# Editing a nanobody against the lipoprotein Pal

We start with a nanobody of 116 residues, modelled against a mostly helical face of the peptidoglycan-associated lipoprotein Pal from Verrucomicrobiota. All three of its binding loops, the CDRs, reach the target, as does a little of its framework.

Here is the target, which may be a single domain of the protein: MGEYALSDVDGLPADGDRSVVDPVYFAYDSSQVNPEEAGKVEKVAELLNKNKWQGVIVEGHTDERGSREYNLALGERRALAVRDYLISLGVDPSKIQTKSYGEEMPDNMGHDESAWRANRRAVFAMY

And here is the starting nanobody: QVQLQESGGGLVQAGGSLRLSCVASGRTISDDLMVWFRQAPGKERKFVAAIRIAFMNYAESVKGRFTISRDNAKNTVHLQMNSLKPEDTAVYYCHSIELPPFTFYWGKGTQVTVSS

Structure prediction before any mutation:
């Protein structure tokens, strides 16, 4: 049984299970992990501790406002902030990968504040 | 203004126990991520244990032997260290992380020496 992600044979982790822990949500144009969201990151750390999971991909997302390249970078900053908190919680950095989708993978396709709030997020893909 | 003061270190024989305390002044740490790190001579500082609210995590090398806890009334975090081994010999540092914006505070450390 491999030391790789369970289903990824091409050098990238397989698409993980995104239903295990709810996303971390962010304020507009922010990458700060607020205390009310920190518990979600703490749950991921606990799950990785149980050795049932090989790792996590932290996937950064933005709403549609701003340029695509700005949002790709903002998504990356969101994923890295969550990664930094996971490391502070004692998670081995080798178990954490980050990825940014920028604005390209909205959870809500709308063009209003309720849609934008749903899209400003970091998603956990557990594998 | 914020200060973290460790105590409880010392010399102990292998198999023994010590209880470290970290008392904070200048701010309330009840909502902080509180972490113990240790650093052996000539080595990198390493994670030992962390606590925030109900969350707790331990380095694999100390699981089952060490217990982190906190006493919010005394603004204090503890590390109970049982079944000590010579490889636990290190300076133990208390570390506080305020969320947000991730302000870091460090104690001065307390020496733990485990003789064989």
């Amino acid at each position: 049984m491999g030391e790789y992600a369970l289903s990824d044979v091409d050098g990238l982790p397989a698409d993980g299970d995104r239903s295990v822990v709810d996303p971390v949500y962010f304020a507009y144009d922010s990458s700060q992990v607020n205390p009310e969201e920190a518990g979600k990151v703490e749950k991921v750390a606990e799950l990785l501790n149980k050795n049932k999971w090989q790792g996590v991909i932290v996937e950064g997302h933005t709403d549609e406002r701003g340029s695509r390249e700005y949002n790709l970078a903002l998504g990356e900053r969101r994923a890295l902030a969550v990664r930094d908190y996971l490391i502070s919680l004692g998670v081995d950095p080798s178990k954490i990968q980050t990825k940014s989708y920028g604005e390209e993978m909205p959870d809500n396709m709308g063009h209003d504040e309720s849609a934008w709030r749903a899209n400003r997020r970091a998603v956990f893909a557990m594998y | 203004q914020v200060q973290l003061q460790e105590s409880g270190g010392g010399l102990v024989q292998a198999g023994g126990s010590l209880r470290l305390s970290c008392v904070a002044s200048g701010r309330t740490i009840s909502d902080d991520l509180m972490v113990w790190f240790r650093q052996a001579p000539g080595k990198e500082r390493k994670f030992v244990a962390a606590i925030r609210i109900a969350f707790m995590n331990y380095a694999e090398s100390v699981k089952g032997r060490f217990t982190i806890s906190r006493d919010n009334a005394k603004n204090t975090v503890h590390l109970q260290m049982n079944s000590l081994k010579p490889e636990d010999t290190a300076v133990y540092y208390c570390h506080s992380i305020e969320l947000p914006p991730f302000t870091f505070y460090w104690g001065k450390g307390t020496q733990v020496t485990v003789s064989s």

We number each chain sequentially, without an antibody numbering scheme. From CDR1, Leu33 rests on Pal's Tyr85, Ser88 and Leu89, while framework Phe47 covers Pal's Leu89 and Gly90. From CDR2, Arg52 makes a salt bridge with Pal's Glu42, Phe55 lies across two target helices, and Asn57 supplies hydrogen bonds. From CDR3, Leu99, Pro100 and Phe102 gather around Pal's Pro35 and Tyr85.

Each design is made from the best so far, the incumbent, and compared with it. Every structure and outcome comes from a computed model of the interface, with no experiment to confirm it.

## I97L+F102W

We begin with two edits in CDR3, where Ile97 only grazes Pal's Ser88 and Phe102 leans on Pal's Tyr85. The design is a better predicted binder and becomes the incumbent, so both edits carry forward. Leu97 now reaches Tyr85, and Trp102 keeps that contact while extending to Pal's Gln32 and Val33. A differently branched chain and a larger ring plausibly cover more surface, though we cannot divide the credit.

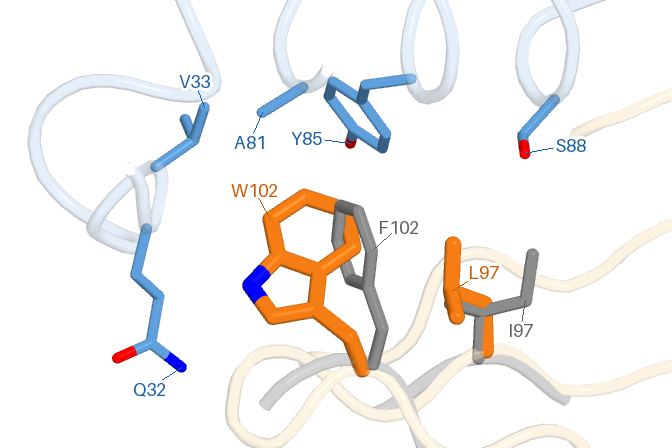
I97L+F102W, with old side chains gray, new ones orange, and Pal's Gln32, Val33, Ala81, Tyr85 and Ser88 blue. These views use one predicted model apiece and draw its polar contacts as dashes; the discussion ignores those that don't recur across predictions.

## F55L+L99P

The nanobody's Phe55 lies against Pal's Glu42, Ala45, Glu46 and Leu89, and Leu99 touches Pal's Tyr85. With leucine and proline in their places, predicted affinity falls sharply. No reliable pose emerges. Losing the ring could leave a gap, and proline could distort CDR3, but this pair cannot separate the two.

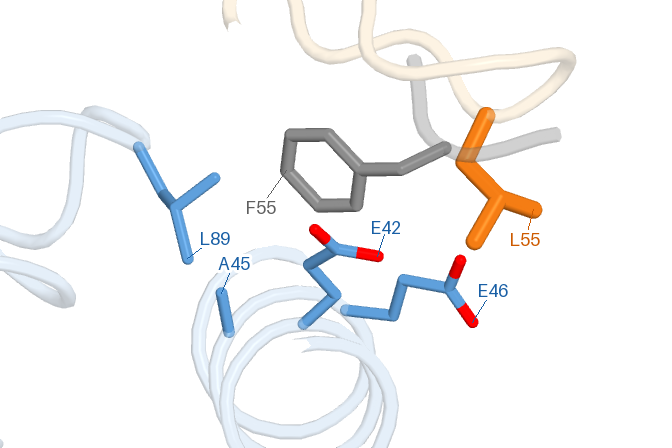
F55L, laid onto the incumbent's pose beside Pal's Glu42, Ala45, Glu46 and Leu89.

## F55W+P101S

Here the helix-spanning Phe55 grows to tryptophan, and Pro101, which just brushes Pal's Gln32, becomes serine. The design scores far below the incumbent. Trp55 retains only Pal's Glu42, while Ser101 stays marginal. Contacts shift elsewhere too: Arg52 gains a hydrogen bond to the backbone of Pal's Pro35, and Trp102 trades Pal's Gln32 for Ala81. The larger ring may be nudging the nanobody out of place.

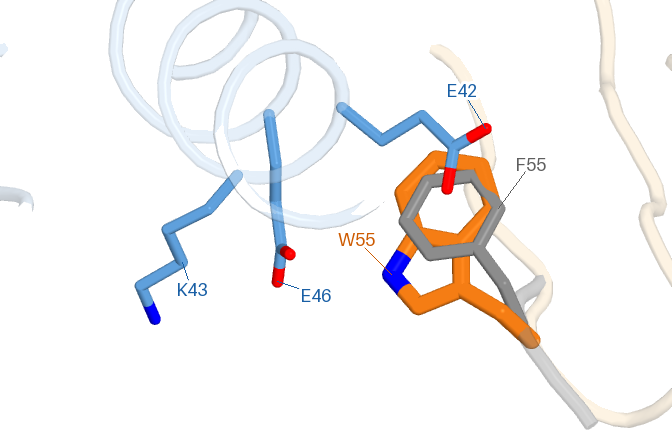
F55W near Pal's Glu42, Lys43 and Glu46, with the old binder laid onto the new pose.

## F55Y

Now we add just a hydroxyl to Phe55, the ring against Pal's Ala45 and Leu89. This edit is predicted to be severely damaging, and the nanobody can no longer be placed with confidence. A buried hydroxyl needs both room and a hydrogen-bond partner, and this site may offer neither.

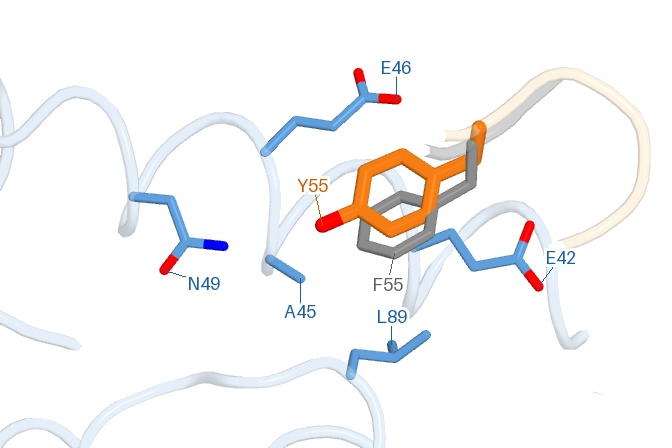
F55Y on the incumbent's pose, with Pal's Glu42, Ala45, Glu46, Asn49 and Leu89.

## F55K

Phe55 also touches Pal's Glu42 and Glu46, so what does a positively charged lysine do here? It gives a far poorer predicted binder, with no dependable pose. The ring probably lies on the carbon stems of those glutamates, making the site greasier than its acidic neighbours suggest.

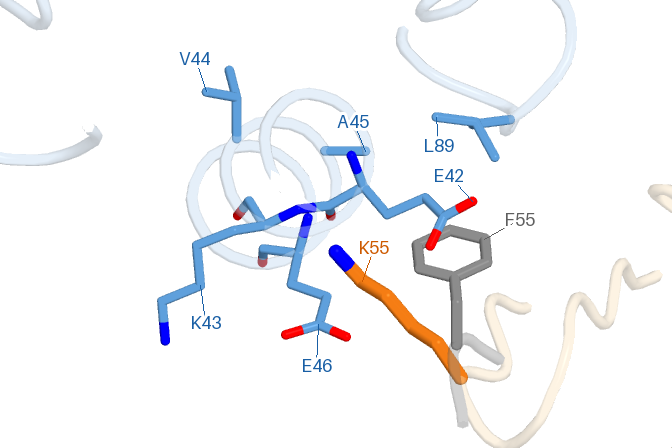
F55K on the incumbent's pose, with Pal's Glu42 through Glu46 and Leu89.

## V35S

Val35, in CDR1, makes only glancing contact with Pal's Ser88. Changing it to the smaller, polar serine is predicted to be neutral, and the incumbent keeps its valine. Ser35 is just as loosely engaged, which suggests that neither side chain contributes much.

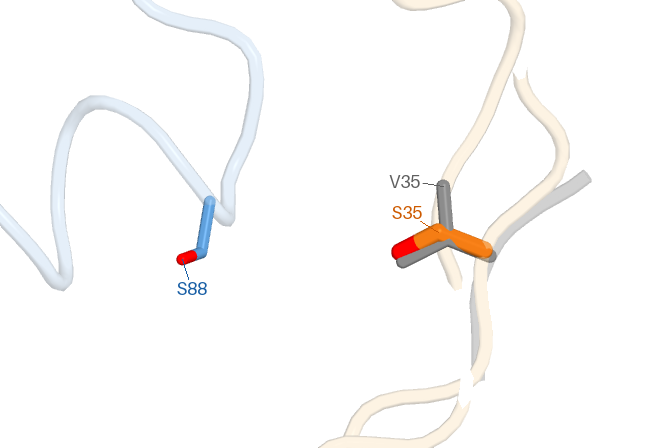
V35S beside Pal's Ser88.

## F55R+W102F

Arginine replaces Phe55 on the helical patch, while Trp102, which covers Pal's Gln32, Val33 and Tyr85, returns to phenylalanine. Predicted affinity falls steeply, and the pose becomes uncertain. The starting design docks with Phe102, so the charge at position 55 is the likelier cause, although it is not isolated here.

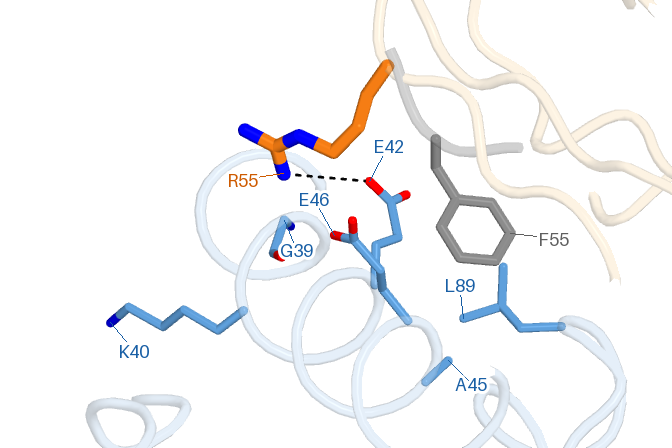
F55R with Pal's Gly39, Lys40, Glu42, Ala45, Glu46 and Leu89.

## F55L+L99M

This design puts leucine where Phe55 spans the helices, and methionine where Leu99 meets Pal's Tyr85. It scores far below the incumbent and yields no trustworthy contacts. Methionine is a much gentler replacement than proline, so suspicion turns to F55L, the edit both pairs share.

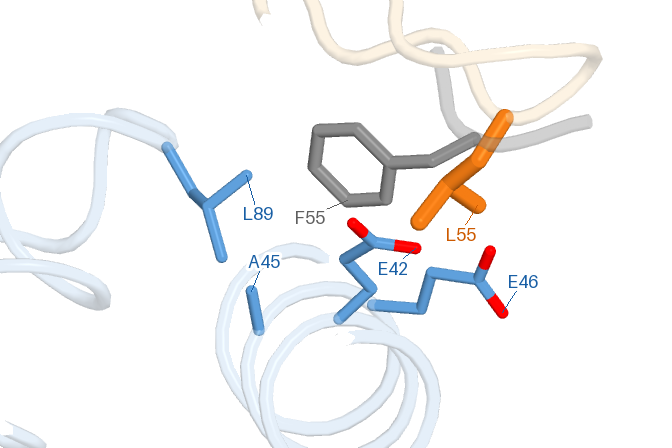
F55L overlaid on the incumbent's pose, against Pal's Glu42, Ala45, Glu46 and Leu89.

## F55Y+N57L

Tyrosine at the Phe55 site now comes with leucine for Asn57, which hydrogen-bonds to Pal's Asn49 and to the backbone of Pal's Leu89. The pair is predicted to be strongly deleterious, and the complex has no convincing arrangement. F55Y does that alone, so we learn little about position 57.

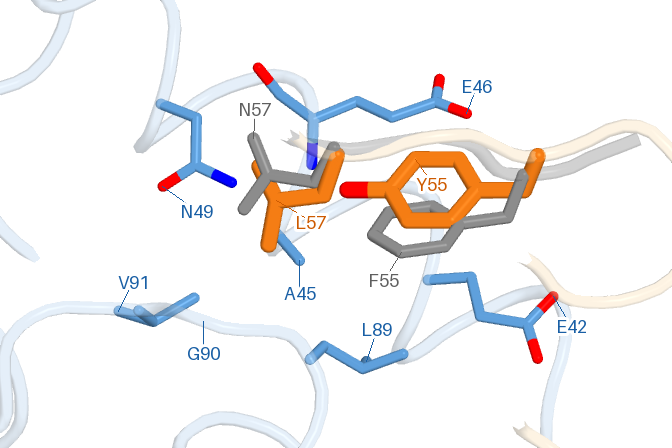
F55Y+N57L on the incumbent's pose, with Pal residues including Ala45, Asn49 and Leu89.

## F55L

Next, leucine alone replaces the Phe55 ring against Pal's Glu42, Ala45, Glu46 and Leu89. The design is a much poorer predicted binder, without a settled pose. This edit is therefore enough to account for both pairs that contain it. Hydrophobicity apparently does not suffice, and the site seems to need the reach and flat face of a phenyl ring.

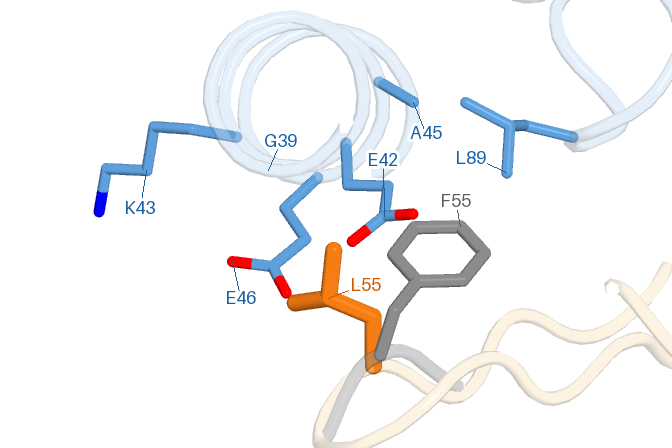
F55L on the incumbent's pose, with Pal's Gly39, Glu42, Lys43, Ala45, Glu46 and Leu89.

## L33I+W102Y

Leu33, resting on Pal's Tyr85, Ser88 and Leu89, becomes isoleucine, and Trp102, on Pal's Gln32, Val33 and Tyr85, becomes tyrosine. Predicted affinity falls a long way, and we have no reliable complex to inspect. Isoleucine branches closer to the backbone and tyrosine offers a smaller ring with a polar tip, so either could spoil the fit around Tyr85.

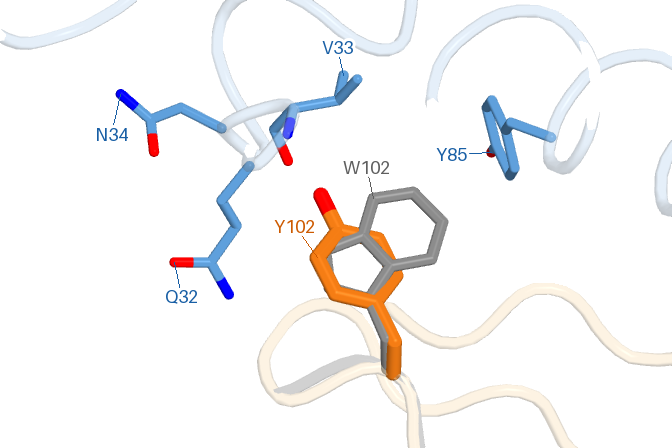
W102Y on the incumbent's pose, with Pal's Gln32, Val33, Asn34 and Tyr85.

## L33M+N57V

Methionine takes over from Leu33 on Pal's Tyr85 helix, and valine from Asn57, the partner of Pal's Asn49. Together they are predicted to be highly damaging, leaving the placement in doubt. Valine's side chain cannot hydrogen-bond and methionine is more flexible than leucine, and either or both may matter.

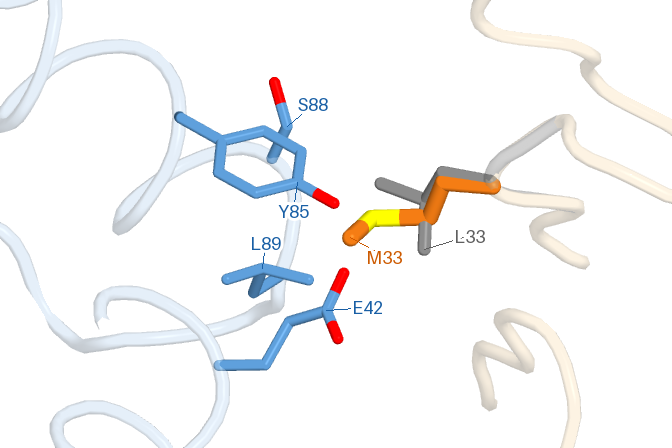
L33M on the incumbent's pose, with Pal's Glu42, Tyr85, Ser88 and Leu89.

## N57L

Now only Asn57 changes, exchanging the amide that bonds to Pal's Asn49 and Leu89 backbone for a hydrocarbon of similar size. The design scores below the incumbent, though it still docks. Leu57 lies against Pal's Glu46 and Asn49 without those hydrogen bonds, and Phe55 slips off Pal's Ala45 and Glu46. New hydrogen bonds, from Arg52 to Pal's Tyr85 and from the Tyr58 backbone to Pal's Asn49, do not make up the loss. Asn57 may thus help to seat Phe55.

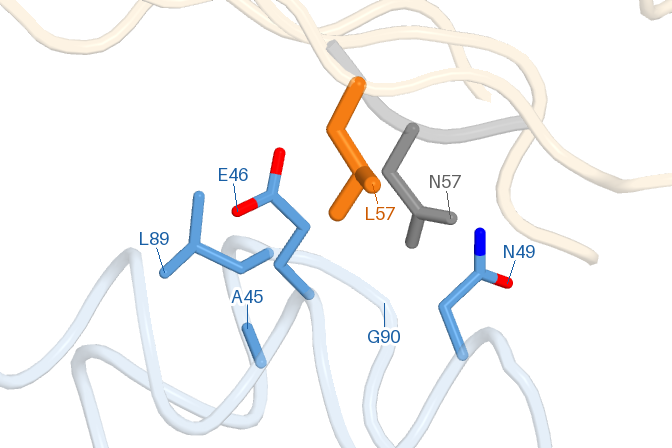
N57L with Pal's Ala45, Glu46, Asn49, Leu89 and Gly90.

## R52K+L97F

Arg52, the salt-bridge partner of Pal's Glu42, becomes lysine, and Leu97, against Pal's Tyr85, becomes phenylalanine. The result is a far poorer predicted binder with no well-defined pose. Lysine keeps the charge but may lack arginine's reach and geometry, or the new ring may crowd Tyr85.

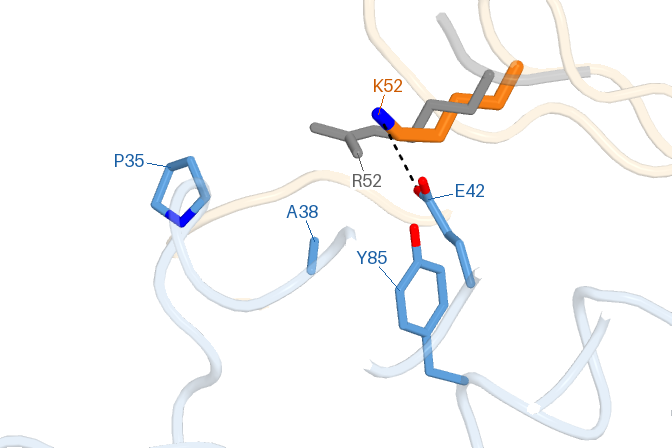
R52K with Pal's Pro35, Ala38, Glu42 and Tyr85.

## L33G

Glycine removes the side chain that Leu33 sets against Pal's Tyr85, Ser88 and Leu89. The edit is predicted to be strongly deleterious, and no credible docking remains. The likely cost is a hole in the hydrophobic middle of the interface, perhaps along with a looser CDR1.

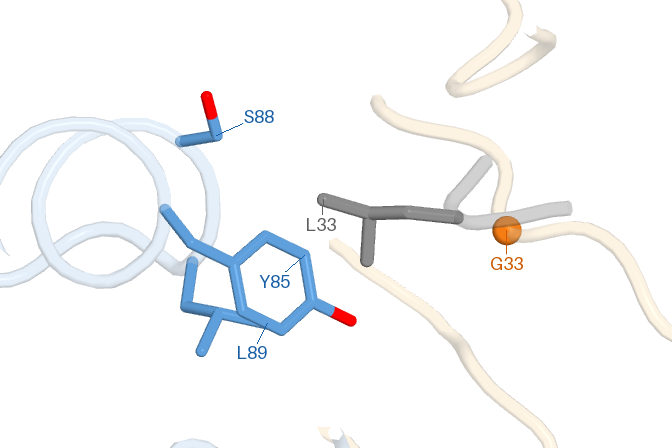
L33G on the incumbent's pose, with Pal's Tyr85, Ser88 and Leu89.

## A54S+M56I

Ala54 and Met56 flank Phe55 in CDR2, and neither holds a consistent contact with Pal. With serine and isoleucine there, predicted affinity rises, and both edits pass into the new incumbent. The new residues do not steadily touch the target either, so contacts do not explain the gain. One or both might stabilize the loop that presents Phe55.

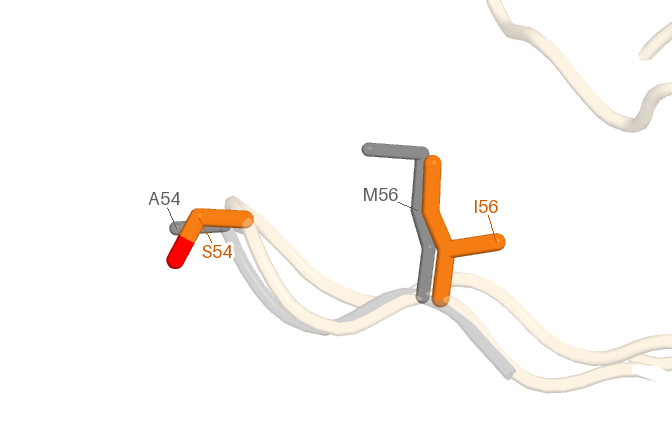
A54S+M56I, with no Pal residue close enough to be drawn.

## L33R+L99A

In this incumbent, Leu33 touches Pal's Ser88 and Leu89, and Leu99 touches Pal's Tyr85. The design with arginine and alanine at these positions scores far below it, and its pose is unresolved. A bulky charge on a hydrophobic patch and reduced cover for Tyr85 are both plausible causes.

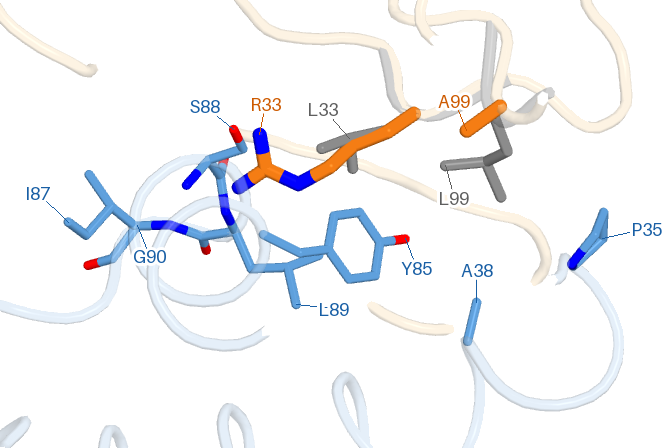
L33R+L99A on the incumbent's pose, with Pal residues including Pro35, Tyr85, Ser88 and Leu89.

## P100A

Pro100, in CDR3, sits against Pal's Pro35. Replacing it with alanine is predicted to be advantageous, and this design becomes the incumbent. Ala100 keeps Pro35 and adds Pal's Gln32. Trp102 leaves Pal's Gln32 and Val33, giving up a hydrogen bond to the Val33 backbone, and meets Pal's Asp84, while Leu33 regains Pal's Tyr85. Releasing the proline's backbone constraint probably lets CDR3 settle better against that helix.

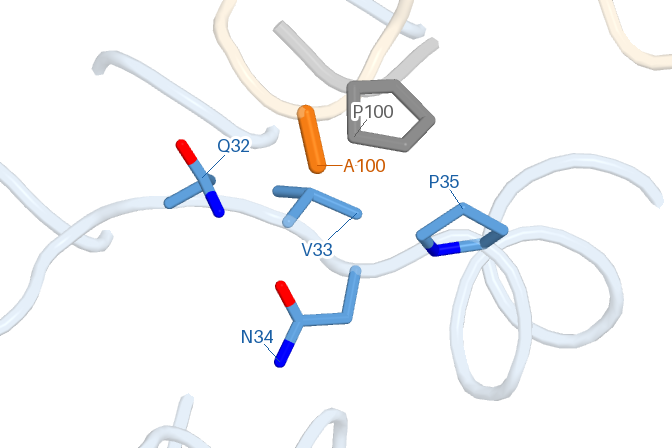
P100A with Pal's Gln32, Val33, Asn34 and Pro35.

## A54S+M56I+I97L+P100A+F102W

That incumbent is the best design overall. It is a far better predicted binder than the starting nanobody, and its interface is modelled with confidence.

Here is its sequence: QVQLQESGGGLVQAGGSLRLSCVASGRTISDDLMVWFRQAPGKERKFVAAIRISFINYAESVKGRFTISRDNAKNTVHLQMNSLKPEDTAVYYCHSLELAPWTFYWGKGTQVTVSS

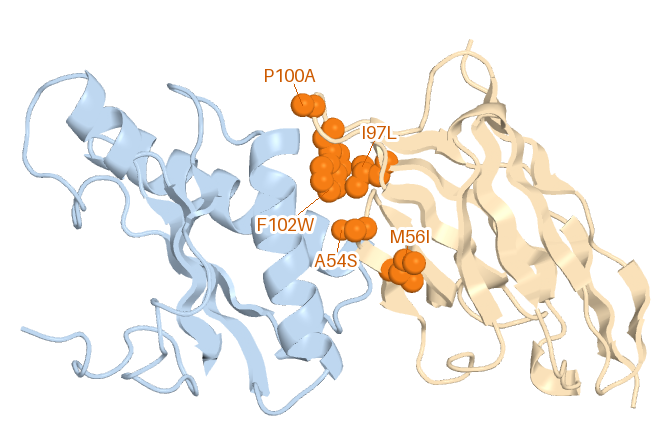
The whole final complex, with Pal pale blue, the nanobody pale orange, and side chains that differ from the start as orange spheres.

So what does Pal want from a binder? The predictions favor closely fitted hydrophobic cover for its Tyr85 and Leu89. On the nanobody, that means phenylalanine at 55, where leucine, tyrosine and lysine are each very costly alone, and leucine at 33, where removing the side chain is also very costly. Framework Phe47 completes the patch but is never varied.

Beside this core, the predictions favor asparagine at 57, hydrogen-bonding to Pal's Asn49 and Leu89 backbone. They also retain Arg52 opposite Pal's Glu42, although that position is only edited in a pair.

In CDR3, they favor Leu97 and Trp102 together, joining Leu99 around Pal's Tyr85, with alanine over proline at 100. Away from direct contact, Ser54 and Ile56 help as a pair, and position 35 accepts valine or serine.

What the predictions advise against is changing the size or polarity of Phe55, adding a positive charge there merely because glutamates are near, emptying position 33, or trading the hydrogen bonds of Asn57 for hydrophobic contact.